Q: What surface of the target does this binder cover?

A: A β-sheet of a lipocalin family protein from Flavobacteriales. The 88-residue minibinder lays mostly nonpolar side chains across the sheet's face and pairs its fifth strand with the sheet's edge. All structures and outcomes here are computed predictions, not laboratory measurements.

Q: The target sequence is: MKKSIFILGLLFITSLSFCQTKVKQDIKATNKTENKTYDSKLFGCWKGSEMGQQQEGVNKYWVSCRFENGTSVLLFVAMYENGKVDQITENGKWWVENGKYYELHNYDGVIDVYDYQVTDQGVNFQSIELMGKKDNTYKFTDYKIAD

The starting binder is: MAKVLAKTTFDFDNGSSIDVEITDKYVKTTFETPDGNEPTVKVYLSEDENTASLEYDPDEEVVYVYYDGERITIRIDGDTGEWEVEND

Backbone model:
């Protein structure tokens, strides 16, 4: 049985047939066809929360770990007003391209895209694309978890 | 032995909590129900895709644990505080 994540509100997608995007194999010295970078200021494990911002009555909590090799782990929690709790942990990938943060969710193959700003307090994110659709309304901050 | 990279806890208003331990080998999530039960899930950090989840429903007094397309149902006996695993 495939698991559906109804509690996240943003991730109604069950497993789908995904189209394999052809990796560009252009050798003609366009060294910028490989634009993925790994901003070291984003490495490590980070946490955050938002209280009813996207969905009234739902508090959301997460841990996001970004590793130097471009892999990631996302742990996400939704707490509902009636005391229900839904939690998921998934593997993924992350990268920076043209100053924007990309997050691939291995669970459903979705790529979310954010603007980000590193500050002394943490990393501020603002959505550009969520679930494959333009959506610039979601903002959050990641705070570094101490070693 | 796995090397711990991070630990944190999320506390909820109803007295439940989630403890998170991230290591170089896995992510361990322990859900602490308000009555003291502690279902635990590990997701191993491998090259293969791994996903796990947990759902707590206080009205039905149940925890569902999902892994690899399977569901384990754990019901909490309100009299003893112990849970029982159910088939399918």
């Amino acid at each position: 049985m495939k698991k559906s994540i109804f509690i996240l509100g943003l991730l109604f997608i069950t497993s789908l047939s995904f189209c394999q995007t052809k990796v560009k194999q252009d050798i003609k010295a366009t060294n910028k066809t490989e634009n993925k970078t790994y901003d070291s200021k984003l490495f490590g494990c980070w946490k955050g929360s938002e209280m009813g911002q996207q969905q009234e009555g739902v508090n959301k909590y997460w841990v996001s770990c970004r590793f130097e090799n471009g892999t990631s782990v996302l742990l996400f929690v939704a707490m509902y007003e009636n005391g229900k709790v839904d939690q998921i942990t998934e593997n993924g990938k992350w990268w920076v391209e043209n100053g924007k943060y990309y997050e691939l969710h291995n669970y459903d193959g979705v790529i979310d895209v954010y603007d980000y700003q590193v500050t002394d307090q943490g990393v501020n994110f603002q959505s550009i694309e969520l679930m494959g659709k333009k959506d610039n309304t979601y903002k959050f901050t990641d705070y570094k978890i101490a070693d | 032995m796995a090397k711990v990279l991070a630990k944190t806890t999320f506390d909820f208003d109803n007295g439940s909590s989630i403890d998170v331990e991230i290591t170089d080998k896995y992510v361990k999530t322990t859900f602490e129900t308000p009555d003291g039960n502690e279902p635990t899930v590990k997701v191993y950090l491998s090259e293969d895709e791994n996903t796990a989840s947990l759902e707590y429903d206080p009205d039905e007094e149940v925890v569902y644990v999902y892994y690899d397309g399977e569901r384990i149902t754990i019901r909490i006996d309100g009299d003893t505080g112990e849970w029982e695993v159910e088939n399918d």

What does the binder loop mutation Glu49Leu do?

A: It ranks about the same as the start, which remains the current lead. Glutamate grazes target Asn91 and Asn106. Leucine hydrogen-bonds to Asn91 through its backbone, which needs no particular side chain.

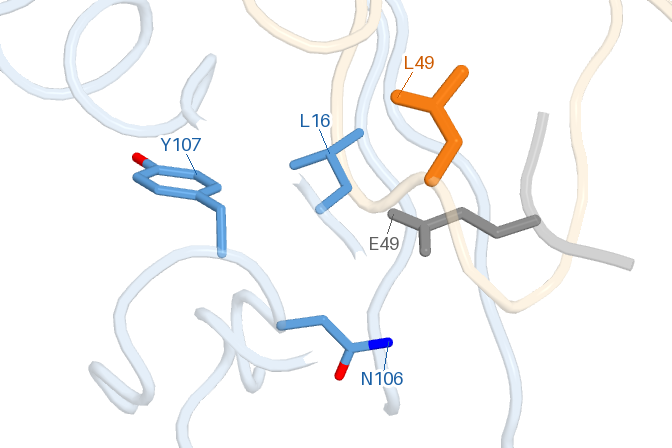
Glu49Leu, with the old side chain gray, the new one orange, and target Leu16, Asn106 and Tyr107 blue. In every panel, a dashed line is a polar contact in that particular model; a bond that most other predictions lack is treated as absent in the text.

Q: And Ile22Trp, in strand 2?

A: It ranks far worse and is dropped. Isoleucine nestles against target Cys45, Val63 and Cys65, whereas the tryptophan variant cannot be placed reliably. This nonpolar patch probably lacks room for so large a ring system.

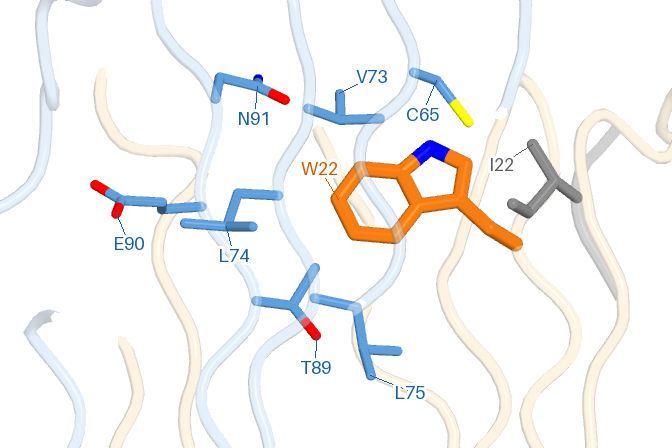
Ile22Trp near target Cys65, Val73, Leu75 and Thr89.

Q: What about Ala6Glu/Glu70Gln?

A: The pair is predicted to bind far worse. In strand 1, residue 6 touches target Cys45 and Ile145 before and after; in strand 7, residue 70 has no lasting contact either way. A charge against nonpolar neighbors may be costly, but neither mutation is tested alone.

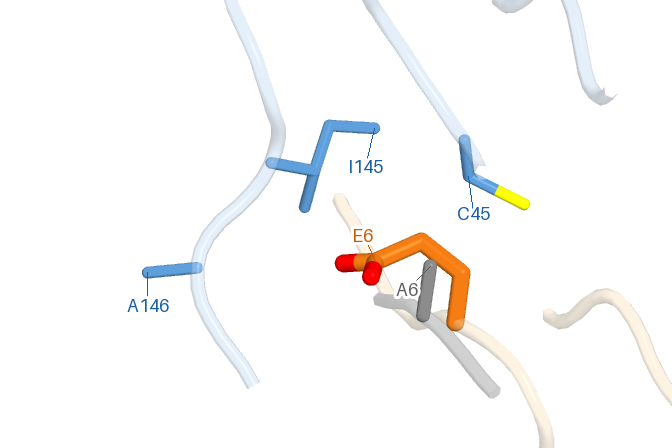
Ala6Glu beside target Cys45, Ile145 and Ala146.

Q: How does Thr29Val/Ala52Thr fare?

A: Its rank is essentially unchanged, so the start still leads. In strand 3, Thr29 rests on target Leu75 and Gln87, while valine only brushes them and Thr89. In strand 5, residue 52 keeps its backbone bond to target Thr89.

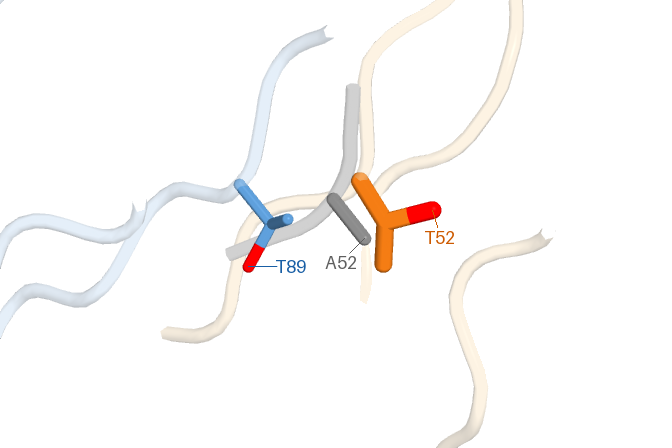
Ala52Thr with target Thr89.

Q: What happens with Tyr67Leu, in strand 6?

A: It ranks better and becomes the current lead. Neither side chain steadily contacts the target, so the effect is presumably indirect. Binder Leu45 now reaches target Phe67, and a backbone bond to target Asn91 comes from binder Tyr44 instead of Asn50.

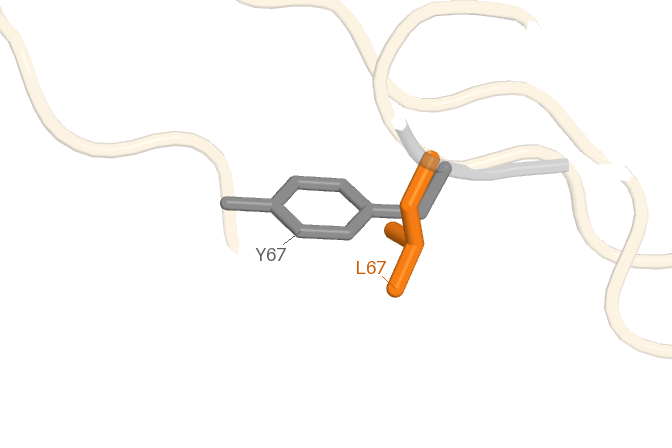
Tyr67Leu, with no target residue close enough to draw.

Q: And Pro39Val, in strand 4?

A: Predicted binding is far better, and the mutation joins Tyr67Leu in the current lead. Neither residue holds a target contact, but the binder shifts its pose. Proline lacks a backbone amide hydrogen and valine favors strands, so a more regular binder sheet is a plausible cause.

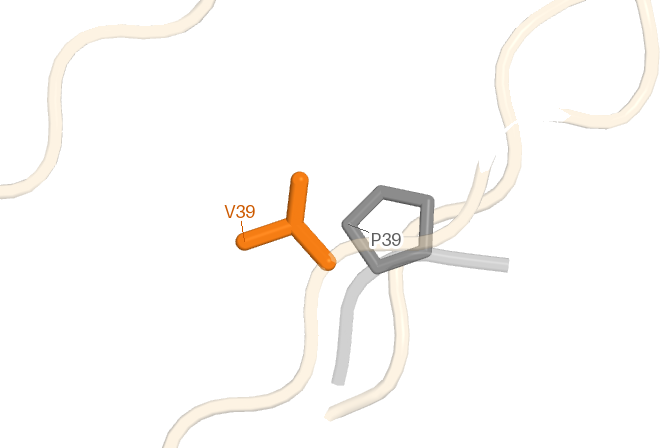
Pro39Val, with no target residue within drawing range.

Q: What does Asp57Arg do in strand 5?

A: It ranks level with the current lead and is not kept. Aspartate forms a salt bridge with target Lys84. Arginine bridges to target Asp86 instead and bonds to the Val85 backbone, but lies against the like-charged Lys84. These effects may cancel.

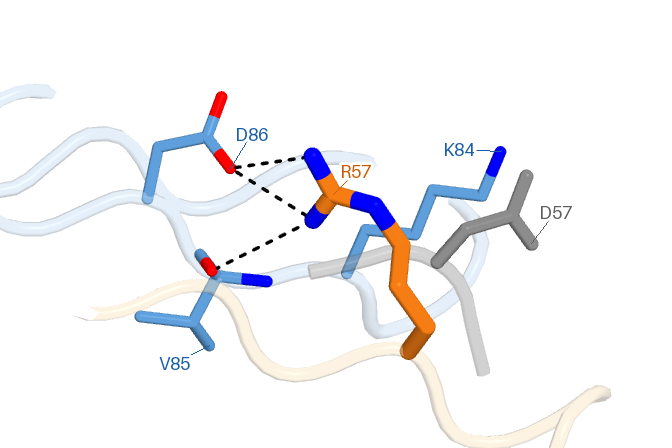
Asp57Arg alongside target Lys84, Val85 and Asp86.

Q: How about Glu49Met?

A: The ranking hardly moves. A faint contact with target Asn106 gives way to packing against target Leu11, while binder Ile22, Val27 and Thr29 each lose contact on the sheet. Glutamate stays.

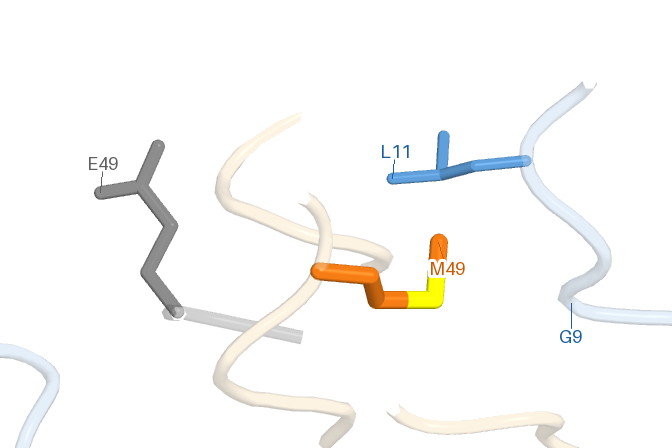
Glu49Met near target Gly9 and Leu11, with the old binder laid onto the new pose.

Q: And Glu47Asn, in the same loop?

A: This variant roughly ties, leaving the current lead in place. Glutamate leans on target Thr71, whereas asparagine's backbone bonds to target Asn106, apparently an even trade.

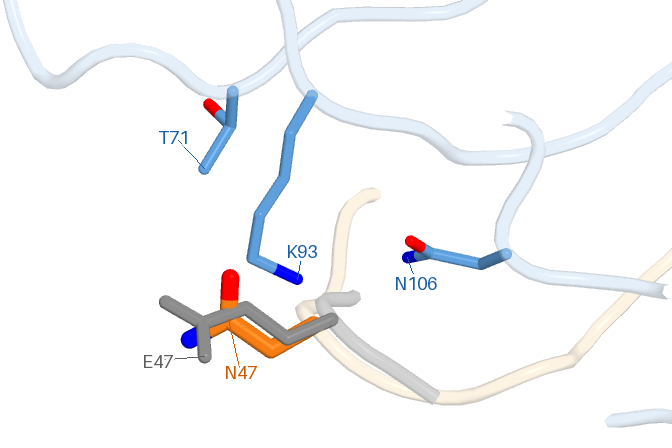
Glu47Asn near target Thr71, Lys93 and Asn106, with the old binder overlaid on the new pose.

Q: What comes of Leu54Arg, in strand 5?

A: It is predicted to destabilize the complex greatly. The backbone pairing with target Gln87 survives, and arginine adds a hydrogen bond to that residue. However, binder Ile22, Val27 and Thr29 part from target Cys45, Val73 and Leu75, respectively. Glu49Met loses those same contacts without penalty, so the cost may lie in placing a charge beside the nonpolar interface.

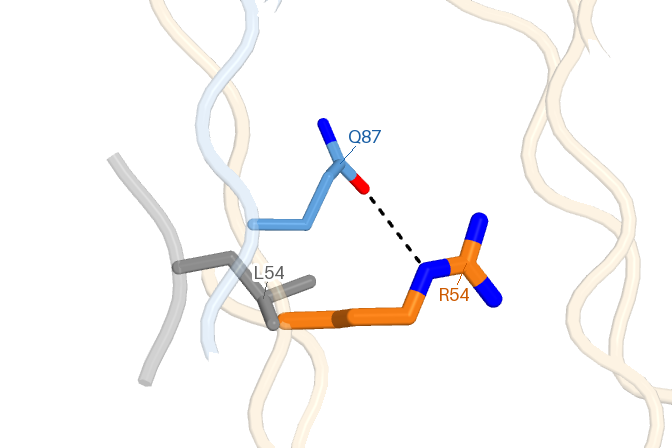
Leu54Arg with target Gln87.

Q: What about Asn14His/Ile76Lys?

A: Together they are predicted to stabilize the complex, and both enter the current lead. In its loop, Asn14 only skims target Met79 and Gly83. Histidine's larger ring settles against these and Asn82, and it hydrogen-bonds to the target Glu81 backbone. Residue 76, in strand 7, makes no consistent contact before or after. The closer loop fit is a tempting explanation, but no variant separates the two mutations.

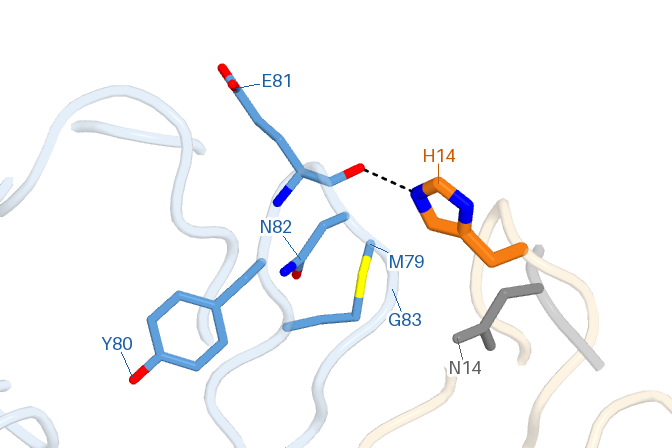
Asn14His beside target Met79, Glu81, Asn82 and Gly83.

Q: How does Glu49Ile compare?

A: It ranks about even and is set aside. Glutamate touches target Asn106 in the current lead, while isoleucine finds no steady partner. With leucine and methionine also neutral, this side chain seems to matter little.

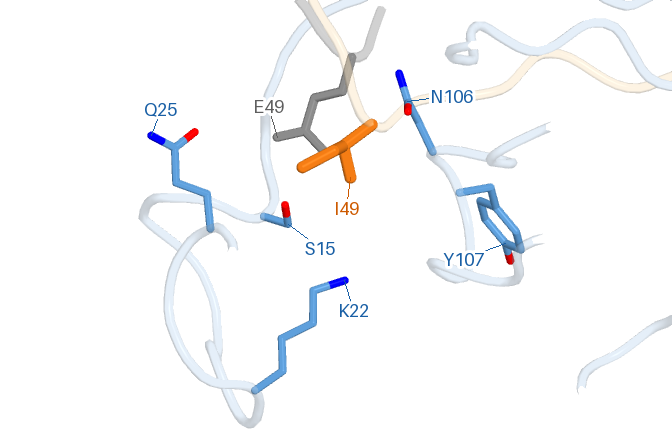
Glu49Ile with target Ser15, Lys22, Gln25, Asn106 and Tyr107.

Q: And the loop mutation Leu45Phe?

A: Predicted binding is much the same, so leucine stays. Leucine contacts target Phe67 and Val73, and phenylalanine retains only Val73. Either nonpolar side chain appears acceptable here.

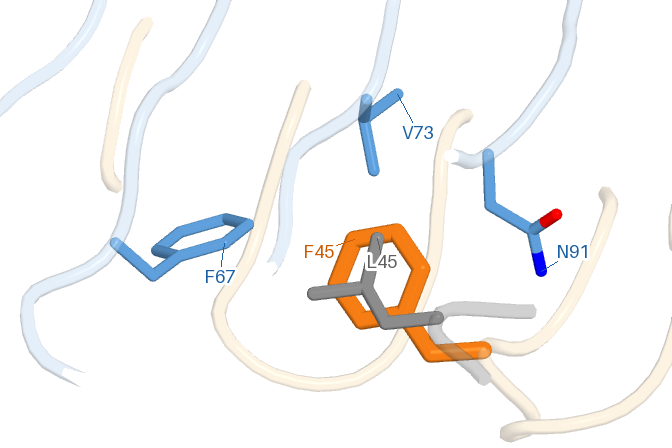
Leu45Phe near target Phe67, Val73 and Asn91.

Q: What does Phe12Ile/Leu54Met do?

A: It ranks worse. In strand 1, Phe12 spans target Tyr61, Val77, Met79 and Val85; the smaller isoleucine reaches only Tyr61 and Met79. Binder His14 also loses its hold on target Glu81, Asn82 and Gly83. Met54 keeps the backbone bond to target Gln87 and adds packing there. Losing the aromatic ring may be the cause, though the paired change cannot establish that.

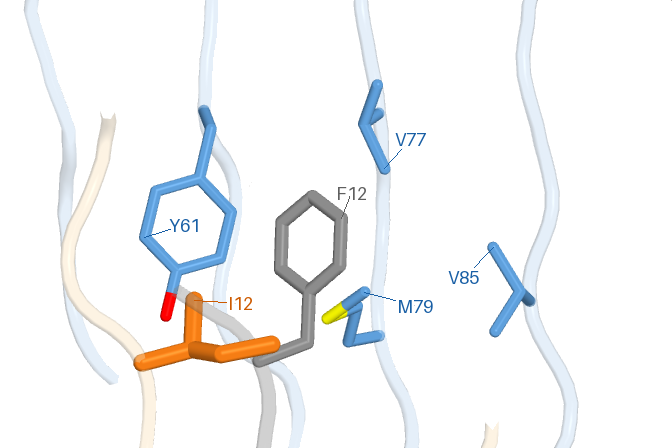
Phe12Ile among target Tyr61, Val77, Met79 and Val85.

Q: How about Asn50Phe, in the loop before strand 5?

A: There is no clear change in rank, and asparagine stays. Its hydrogen bond to target Asn91 is replaced by a backbone bond, and the ring lies along target Thr89, Glu90 and Asn91. Packing lost by binder Thr8, Ile22 and Val43 may offset that gain.

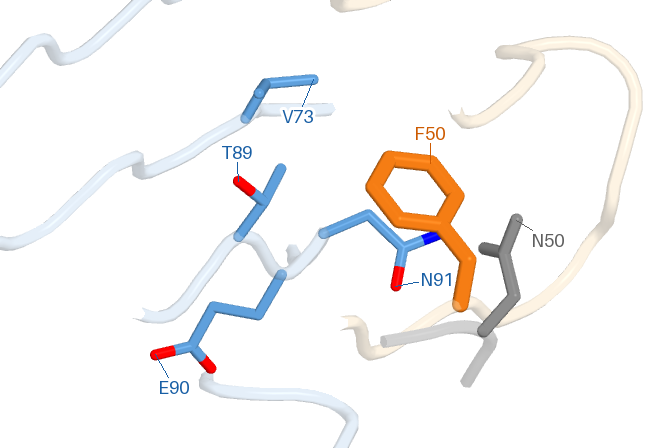
Asn50Phe with target Val73, Thr89, Glu90 and Asn91.

Q: And Leu54Phe?

A: It ranks on a par with the current lead and is not adopted. Phenylalanine preserves the backbone pairing with target Gln87 and rests against it, while binder Asp57 loses its salt bridge to target Lys84. Bulk seems tolerable here, which suggests arginine's problem is its charge.

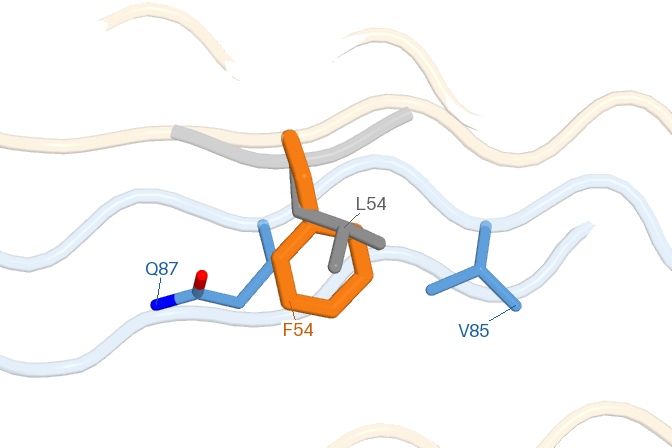
Leu54Phe beside target Val85 and Gln87.

Q: What happens with Val43Ile, in strand 4?

A: The complex is predicted to be about as stable, and valine stays. Both branched side chains sit against target Thr89, and the extra carbon brings no evident benefit.

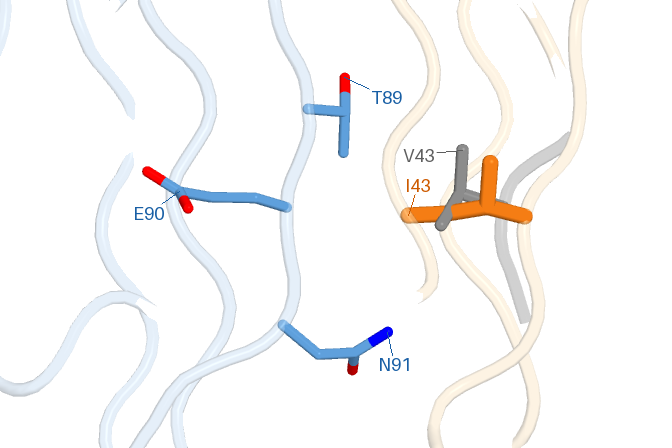
Val43Ile near target Thr89, Glu90 and Asn91.

Q: And Asp13Ile/Thr51Lys?

A: This variant ranks similarly and is not carried forward. Loop residue 13 goes from grazing target Met79 to packing against it. In strand 5, lysine keeps threonine's contacts with target Glu90 and Tyr107 and adds Ile88. Binder Ile22, Ser46 and Glu47 lose contacts, possibly balancing the gains.

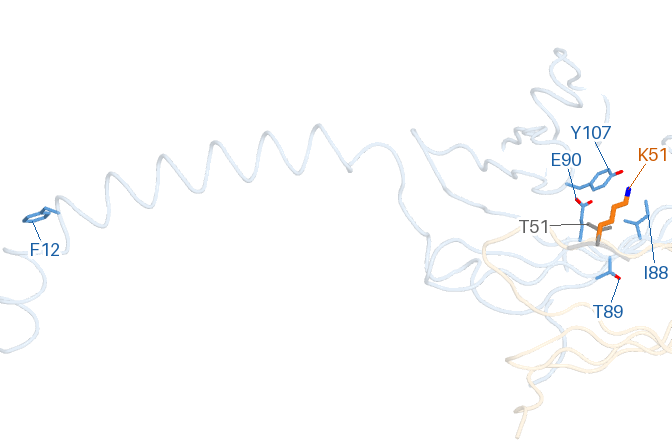
Thr51Lys with target Ile88, Glu90 and Tyr107.

Q: Which design ranks best overall?

A: The one carrying Asn14His/Pro39Val/Tyr67Leu/Ile76Lys, which ranks far better than the start and has a confidently predicted interface.

Its sequence is: MAKVLAKTTFDFDHGSSIDVEITDKYVKTTFETPDGNEVTVKVYLSEDENTASLEYDPDEEVVYVYLDGERITIRKDGDTGEWEVEND

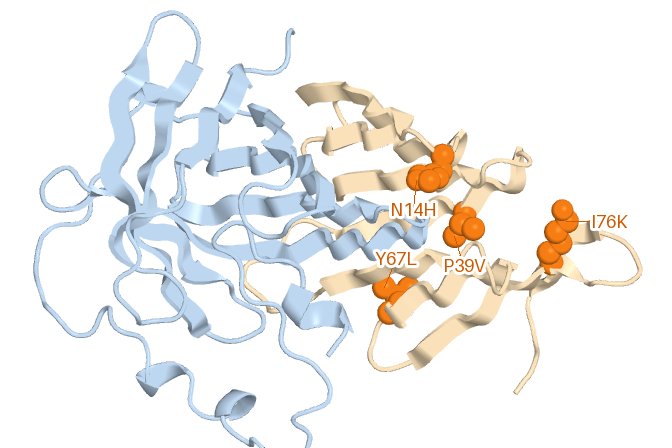
The whole final complex, with the target pale blue, the binder pale orange, and side chains that differ from the start as orange spheres.

Q: What does this target want from a binder?

A: The predictions favor a close-fitting nonpolar face. Binder Phe10 and Phe12 cover the region around target Tyr61, while Ile18, Val20, Ile22 and Val27 supply compact branched side chains. At the edge, the backbones of binder residues 52, 54 and 56 pair with target Thr89, Gln87 and Val85, with leucine or phenylalanine acceptable at 54.

They also favor binder His14 against the target's Glu81 turn, at least alongside binder Lys76, and Val39 and Leu67 away from the interface, probably for the binder's own fold. The mutations tried in the binder loop at 45, 47, 49 and 50 make little difference.

They argue against proline at binder position 39, tryptophan at 22 and arginine at 54. Less certainly, since these changes come paired with others, they favor keeping position 6 small and uncharged and position 12 aromatic.